The target is a DUF4832 domain-containing protein from Pontiella desulfatans.

Target sequence: MDSGMFNRKTWTHARKARGIECVRKMGYEFHIPQAEYHEDAGRLTISFQIENRGVAPFYHAWPIELALLSNEQTEAAPQKTNETLLHILPGAPPKGIQLGIDVSACSPGSHKILLRVPNPLPGAAPVRFANRSQDQDLAGWITLGTVQIR

Starting minibinder sequence: HHHHHLSEEERRALRRPLKTLIDITKEFIELAEEEDDPEFKDDIKELKKLYEESKDVLKKNEINLDILQKLNSFTKSTILKILN

Predicted structure:
């Protein structure tokens, strides 16, 4: 399709789409392929792995946050950790992380285990993960699993 | 310690990301050259220079985070500038 009339229209939209696709392929892509957790005496231990399936590292030291969400809650109370995405390089094997959080004040019952990396800029959305559970139980969070608190 | 120093394992892991960025950059350079817009001629010239430098880094296995970030940032900003 090389007529002059269609050539300009095709060039603008088609080339723009190809250029936008190039930009889309240049990002990071964080994924947690595996998580395990164990509750004992008011303490929840969470072990998970993080990988970067993209082509760009993450250059910010934004803390990973964890939370528990009961079926009746619509908001989470984040617990800030000392872990970040800085060391999750693209192409590297998944990095294992183990964290403990205090659940002694949680009501008995089923709780979702949530993880996010908030953006410190006011109003900005947290880092989006490639996990299928992104936004599943609470917007801006991934769900790692469900635990019974006694 | 200096965040510029990569272990050999980390350097090896970054080969695929760098090659992918080089390939994406090449694809965009070809797209832009088909357009041959004189307004962006210098932009594409600078992108080609970085593209060639990045290929040399990959060939010599001298990969570091700085070249990866530079190629990624410059290619992305150049694409966005040209496309609006």
């Amino acid at each position: 399709m090389d007529s002059g009339m269609f050539n300009r229209k095709t060039w603008t939209h088609a080339r723009k789409a190809r250029g936008i696709e190039c930009v889309r392929k240049m990002g990071y892509e964080f994924h947690i392929p595996q998580a395990e957790y164990h509750e004992d005496a008011g303490r929840l231990t969470i072990s998970f792995q993080i990988e970067n399936r993209g082509v760009a590292p993450f250059y910010h030291a934004w803390p990973i946050e964890l939370a528990l969400l009961s079926n009746e809650q619509t908001e989470a109370a984040p617990q800030k950790t000392n872990e970040t995405l800085l060391h999750i390089l693209p192409g590297a094997p998944p990095k294992g992380i183990q964290l403990g959080i205090d659940v002694s004040a949680c009501s008995p019952g089923s709780h979702k285990i949530l993880l996010r990396v908030p953006n410190p800029l006011p109003g900005a959305a947290p880092v989006r993960f490639a996990n299928r559970s992104q936004d599943q139980d609470l917007a801006g969070w991934i769900t790692l699993g469900t635990v019974q608190i006694r | 310690h200096h965040h510029h120093h990569l272990s050999e394992e980390e350097r090896r892991a970054l080969r695929r990301p760098l090659k992918t960025l080089i390939d994406i950059t090449k694809e965009f350079i070809e797209l832009a050259e088909e357009e041959d817009d004189p307004e962006f001629k210098d932009d594409i010239k600078e992108l080609k220079k970085l593209y060639e430098e990045s290929k040399d880094v990959l060939k010599k296995n001298e990969i570091n985070l700085d070249i990866l970030q530079k190629l990624n940032s410059f290619t992305k900003s150049t694409i966005l500038k040209i496309l609006n």

All structures, and all verdicts on whether a mutation strengthens, weakens or maintains binding, are computed rather than measured.

## Candidate 1

Mutating binder leucine 31 to isoleucine leaves predicted binding essentially unchanged. Leu31, in helix 1, rests against target Arg15 and Arg18. Ile31 keeps both and reaches target Trp11, while binder Glu35 gains a hydrogen bond to the backbone of target Thr12. These similarly sized aliphatic side chains appear interchangeable here, and the starting design remains the running best.

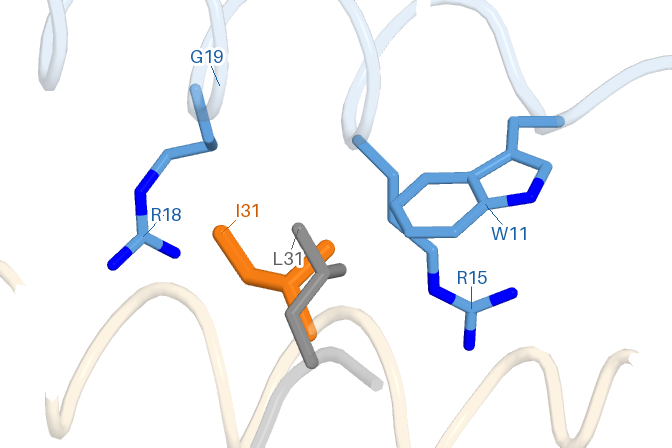
Leucine 31 (old side chain, gray) to isoleucine (new, orange), with target Trp11, Arg15, Arg18 and Gly19 in blue. In every panel, a dashed line is a polar contact in that particular model; the discussion ignores those that don't recur across predictions.

## Candidate 2

Combining isoleucine 24 to glutamine, leucine 31 to aspartate, lysine 76 to histidine and leucine 83 to phenylalanine sharply reduces predicted binding. The original residues, in helices 1 and 3, cover the target's helical surface from Arg15 to Met26. No reliable pose emerges for the candidate. Making positions 24 and 31 polar plausibly disrupts hydrophobic packing, but no mutation is isolated.

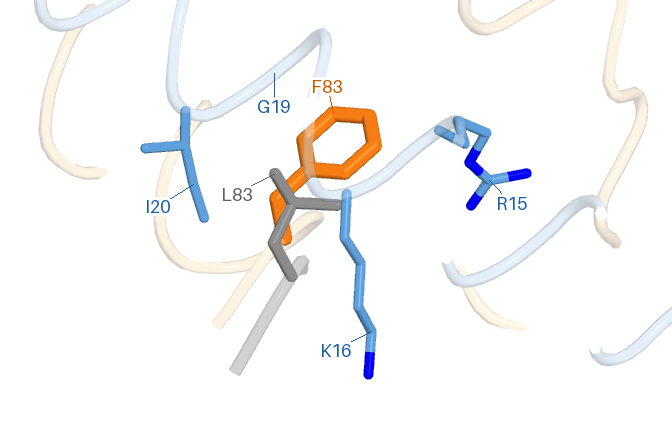
Leucine 83 to phenylalanine, with target Arg15, Lys16, Gly19 and Ile20.

## Candidate 3

Glutamate 27 to leucine, alone, ranks far worse. Binder Glu27, in helix 1, lies against target Cys22 and forms a salt bridge with target Lys25. With leucine there, the binder cannot be placed with confidence, suggesting that this basic part of the target needs the negative charge.

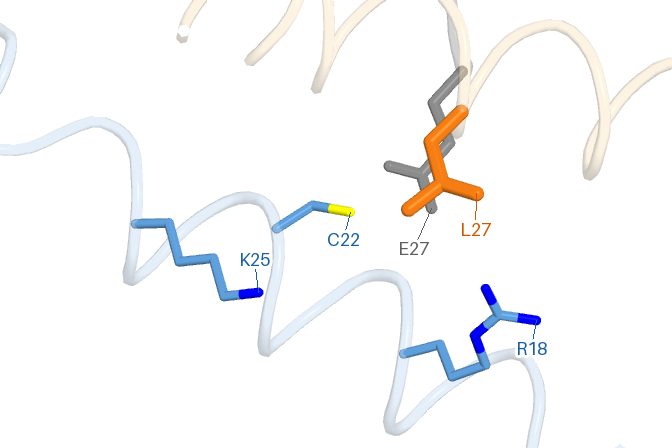
Glutamate 27 to leucine, with target Arg18, Cys22 and Lys25.

## Candidate 4

Arginine 12 to alanine, lysine 70 to glutamine, lysine 76 to methionine and isoleucine 79 to alanine are together predicted to be very harmful. Positions 12 and 70 have no stable target contact before or after, and Met76 retains lysine's contacts with target Val23 and Met26. Ile79 sits against target Gly19 and Val23, whereas Ala79 only grazes Val23, possibly leaving a gap beneath helix 3. Binder Glu27 also loses its salt bridge to target Lys25.

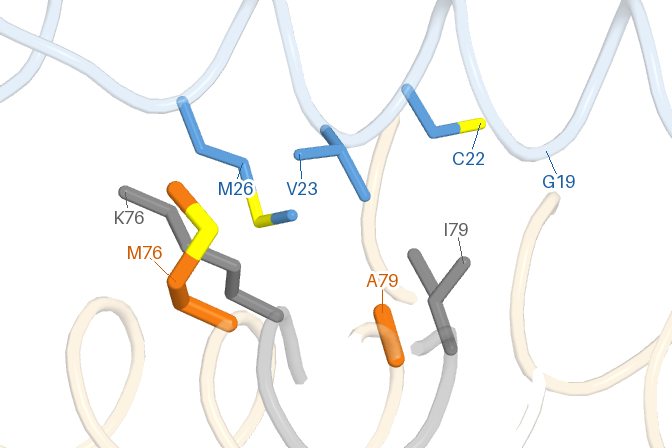
Lysine 76 to methionine and isoleucine 79 to alanine, with target Gly19, Cys22, Val23 and Met26.

## Candidate 5

With leucine 14 to isoleucine, leucine 21 to lysine, lysine 76 to tyrosine and leucine 83 to asparagine, the design is predicted to bind much more weakly. Originally, Leu14 meets target Pro90, Leu21 target Met26 and Val55, Lys76 target Val23 and Met26, and Leu83 target Lys16 and Gly19. The new pose is too uncertain to interpret, although a charge in the nonpolar setting of position 21 is one plausible cost.

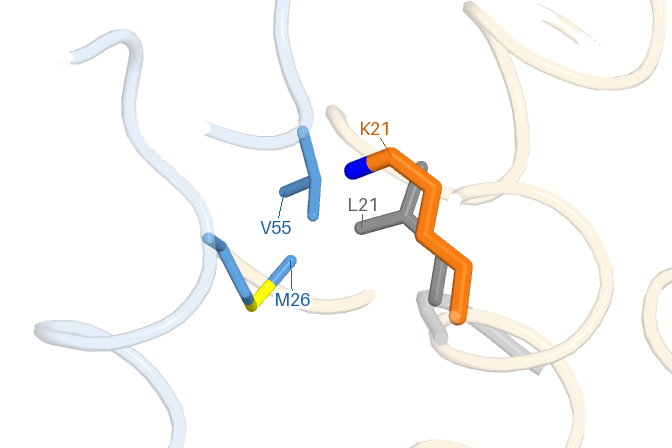
Leucine 21 to lysine, laid onto the earlier design's pose, with target Met26 and Val55.

## Candidate 6

Pairing leucine 31 to tryptophan with glutamate 34 to serine ranks far worse. Trp31 still contacts target Arg15 and Arg18, but the short, neutral Ser34 gives up glutamate's salt bridge to Arg15. Binder Glu27 also separates from target Cys22 and Lys25, and binder Ala13 from target Gly91. Lost charge pairing, displacement of helix 1 by the bulky ring, or both could be responsible.

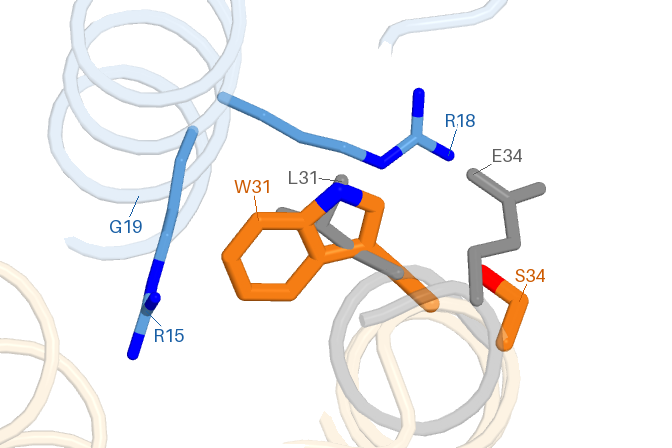
Leucine 31 to tryptophan and glutamate 34 to serine, with target Arg15, Arg18 and Gly19.

## Candidate 7

Glutamate 10 to isoleucine, alanine 13 to leucine, glutamate 27 to lysine and leucine 80 to methionine greatly reduce predicted binding. In the running best, Glu10 and Ala13 meet the target loop at Leu89, Gly91 and Ala92, and Leu80 meets target Val23. The candidate has no dependable pose. Placing a positive charge beside target Lys25 is a likely contributor, consistent with candidate 3, though the other mutations may matter too.

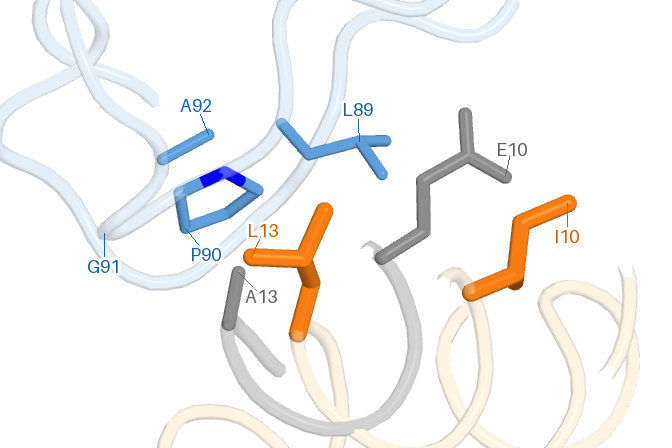
Alanine 13 to leucine and glutamate 10 to isoleucine, with target Leu89, Pro90, Gly91 and Ala92.

## Candidate 8

A candidate carrying proline 17 to lysine and isoleucine 24 to alanine ranks worse. Pro17, in helix 1, nestles against target Val55 and Pro90. Lys17 leaves Val55 and hydrogen-bonds to the backbone of target Arg53 and Gly54. Ala24 keeps target Lys25 but loses Cys22 and Met26, and binder Glu10, Ala13 and Leu14 shed contacts with the target's Pro90 loop. These losses apparently outweigh the hydrogen bonds and some new packing elsewhere.

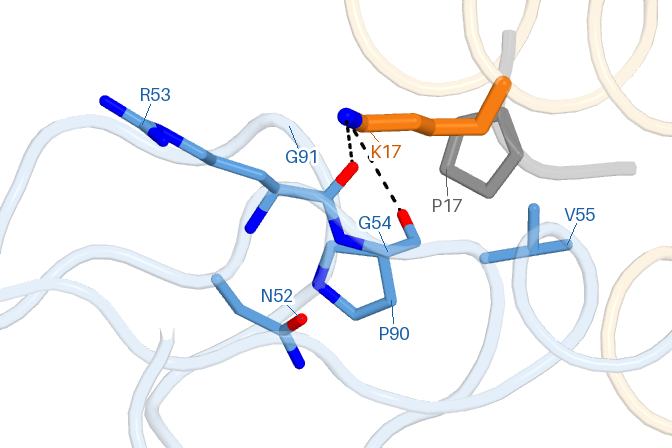
Proline 17 to lysine, with target Arg53, Gly54, Val55, Pro90 and Gly91.

## Candidate 9

After glutamate 9 to asparagine and leucine 14 to phenylalanine, predicted binding is reduced. Early in helix 1, Glu9 only brushes target Pro93 and Leu14 rests on target Pro90, but neither replacement holds a contact. Binder Glu10 and Ala13 also lose target Leu89 and Gly91, respectively. The larger ring may fit this loop poorly, although it is not tested alone.

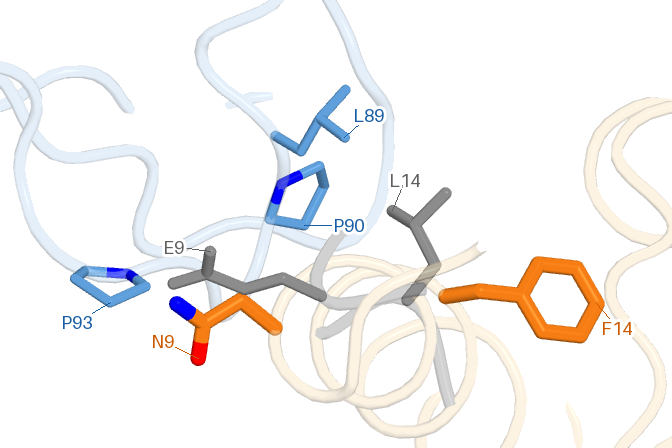
Leucine 14 to phenylalanine and glutamate 9 to asparagine, with target Leu89, Pro90 and Pro93.

## Candidate 10

Serine 54 to isoleucine is predicted to be helpful, and this candidate becomes the running best. Neither side chain, in helix 2, has a lasting target contact. Elsewhere, binder Phe40 gains packing with target Trp11, binder Ile82 hydrogen-bonds to that tryptophan through its own backbone, and binder Glu34 settles against target Arg15, while binder Ile79 leaves target Gly19. The benefit is presumably indirect, perhaps through altered packing among the binder's helices.

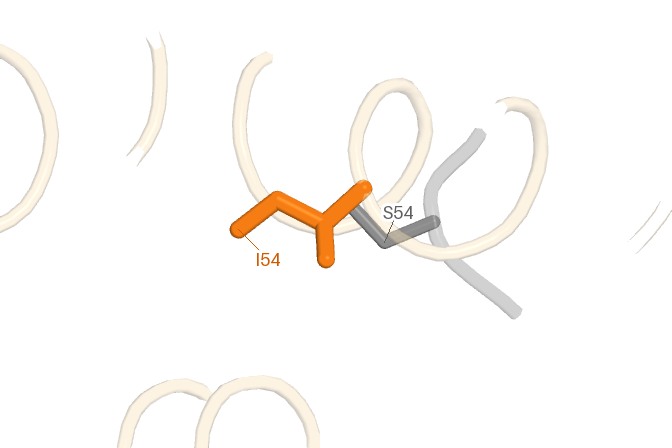
Serine 54 to isoleucine, with no target residue near enough to be drawn.

## Candidate 11

With leucine 21 to methionine and aspartate 37 to phenylalanine added, the design is predicted to bind more tightly, and both are carried forward. Met21 keeps leucine's contact with target Met26. Asp37, in a binder loop, scarcely reaches target Lys9, whereas Phe37 lies across Lys9, Thr10 and Trp11. Target Trp11 loses binder Phe40 but gains Leu31, and binder Glu35 hydrogen-bonds to target Thr12. Aromatic coverage of this target loop is a plausible explanation, but the mutations are not separated.

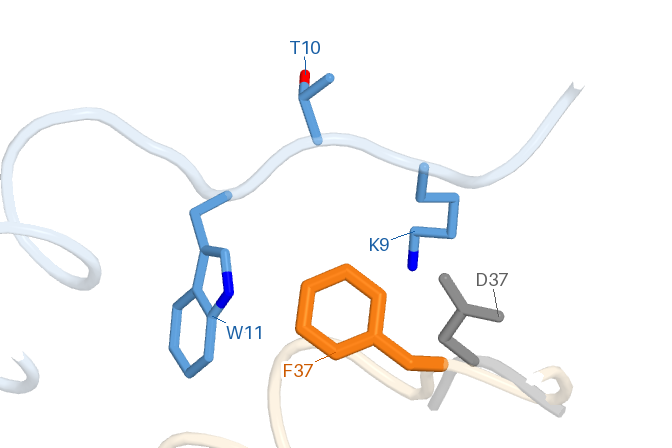
Aspartate 37 to phenylalanine, with target Lys9, Thr10 and Trp11.

## Candidate 12

The combination of histidine 4 to tyrosine, alanine 13 to glycine, glutamine 69 to isoleucine and isoleucine 79 to methionine ranks better and becomes the running best. Tyr4 preserves the contact with target His87. Gly13 gives up alanine's packing on target Gly91 and Ala92 and only skims that loop. In helix 3, Ile69 adds target Pro57 to the existing Tyr59 contact, and Met79 adds target Met26 to Val23. Binder Met21 and Leu68 pick up target Val55 and Pro57, respectively. Broader nonpolar contact may explain the collective gain.

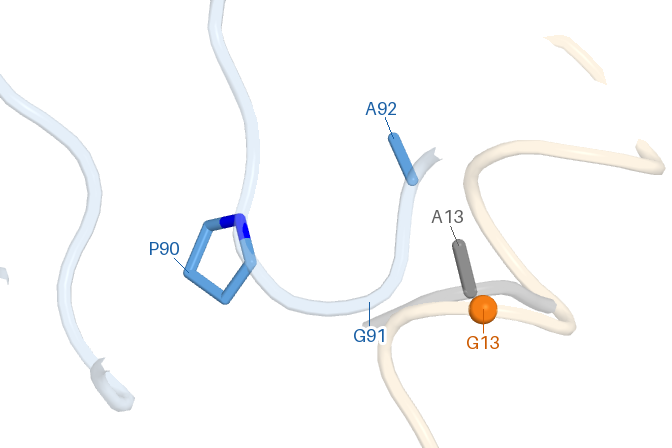
Alanine 13 to glycine, with target Pro90, Gly91 and Ala92.

## Candidate 13

Leucine 31 to isoleucine, now in the updated design, is predicted to be harmless but brings no clear gain and is not kept. Both side chains contact target Trp11, Arg15 and Arg18, supporting the equivalence seen in candidate 1.

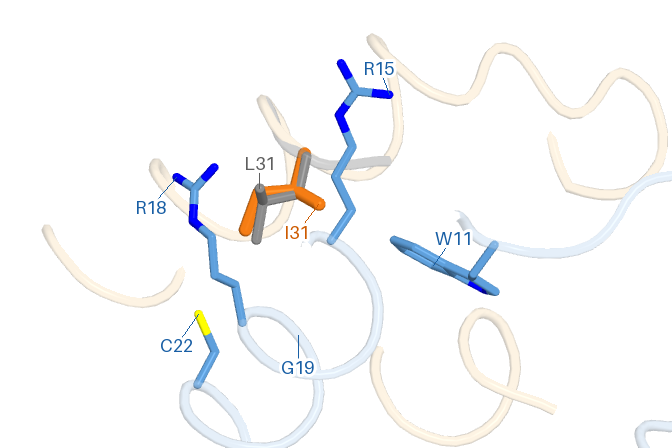
Leucine 31 to isoleucine, with target Trp11, Arg15, Arg18, Gly19 and Cys22.

## Candidate 14

Changing only proline 17 to phenylalanine strongly reduces predicted binding. Pro17 fits against target Val55, Pro90 and Gly91. Phe17 loses Gly91 and extends to target Ala56 and Pro57, while binder Leu68 loses Pro57. The ring may compete with helix 3 for space, or proline may give helix 1 a shape that suits these loops. Either reading is compatible with the lysine in candidate 8.

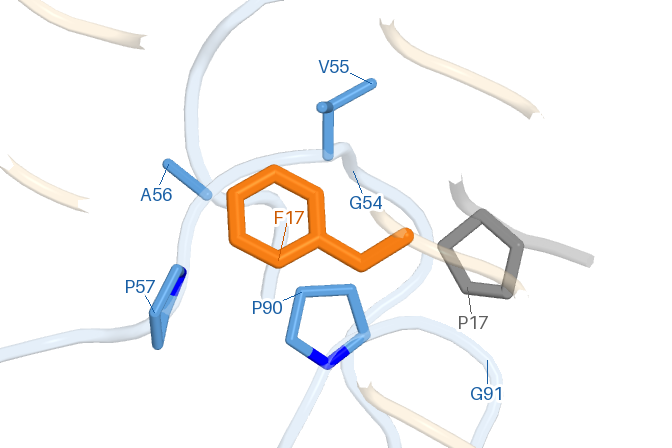
Proline 17 to phenylalanine, with target Val55, Ala56, Pro57, Pro90 and Gly91.

## Candidate 15

Lysine 76 to arginine with leucine 80 to lysine ranks about the same, so the running best stands. In helix 3, position 76 still meets target Met26 and position 80 target Val23. The aliphatic stems of arginine and lysine probably supply this packing while their charges stay exposed to solvent.

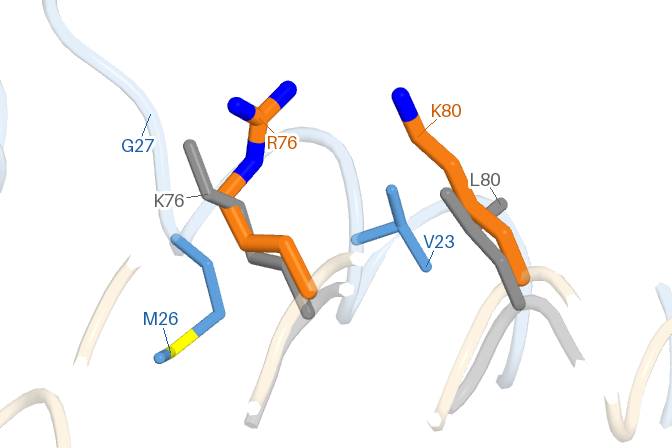
Lysine 76 to arginine and leucine 80 to lysine, with target Val23, Met26 and Gly27.

## Candidate 16

Glycine 13 to threonine, leucine 31 to tyrosine, leucine 65 to isoleucine and leucine 80 to tryptophan are jointly predicted to be very harmful. Thr13 reaches target Ala92, Tyr31 hydrogen-bonds to the backbone of target Arg15, Ile65 keeps target Pro57, and Trp80 adds target Ile20. However, binder Glu27 loses a salt bridge to target Arg18, binder Met21 loses target Val55, and binder Phe28 loses target Trp11. As in candidate 6, a large ring at position 31 may unsettle its neighbors, though neither candidate isolates it.

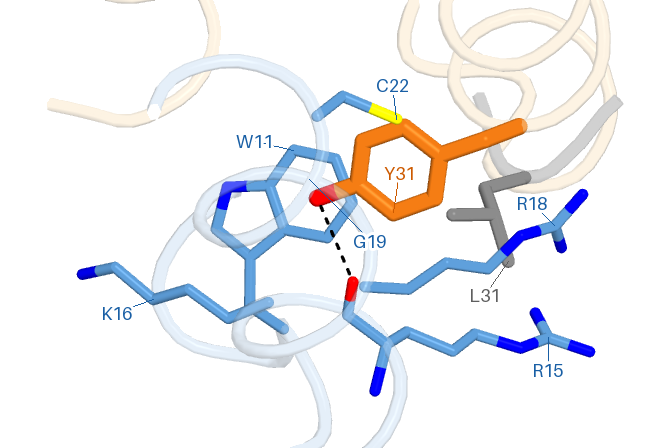
Leucine 31 to tyrosine, with target Trp11, Arg15, Arg18 and Gly19.

## Final design

Candidate 12 is the overall best and ranks far better than the start. It carries histidine 4 to tyrosine, alanine 13 to glycine, leucine 21 to methionine, aspartate 37 to phenylalanine, serine 54 to isoleucine, glutamine 69 to isoleucine and isoleucine 79 to methionine.

Final sequence: HHHYHLSEEERRGLRRPLKTMIDITKEFIELAEEEDFPEFKDDIKELKKLYEEIKDVLKKNEINLDILIKLNSFTKSTMLKILN

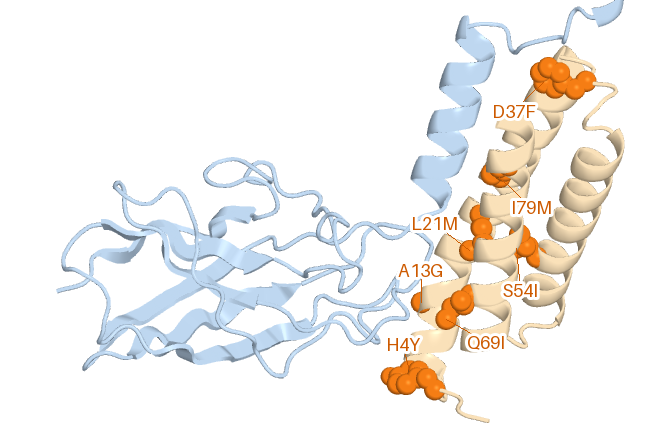
The final complex, with the target pale blue, the binder pale orange and side chains that differ from the start as orange spheres.

## What the target favors

The predictions favor a binder that offers acidic side chains to the target's basic helical surface and covers the nonpolar patches around it. Binder Glu27, paired with target Arg18 and Lys25, has the clearest support, and binder Glu34 and Glu35 engage target Arg15. Hydrophobic Met21, Ile24, Phe28 and Met79 on the binder cover target Cys22, Val23 and Met26.

At the target's loops, the favored binder residues are proline at position 17, against target Val55 and Pro90, and leucine or isoleucine at 31, near target Trp11. An aromatic residue at 37 beside that tryptophan and a nonpolar one at 69 against target Pro57 and Tyr59 both belong to improved combinations. Isoleucine at 54 is predicted to help from outside the interface, and positions 76 and 80 tolerate long, basic side chains.

The predictions most clearly disfavor replacing binder Glu27 with leucine or Pro17 with phenylalanine. Combined mutations also caution against large rings at 31, polar residues at 21, 24 or 31, and shortened side chains at 24, 34 or 79. New contacts tend to be favored only when the established salt bridges and most of the packing survive.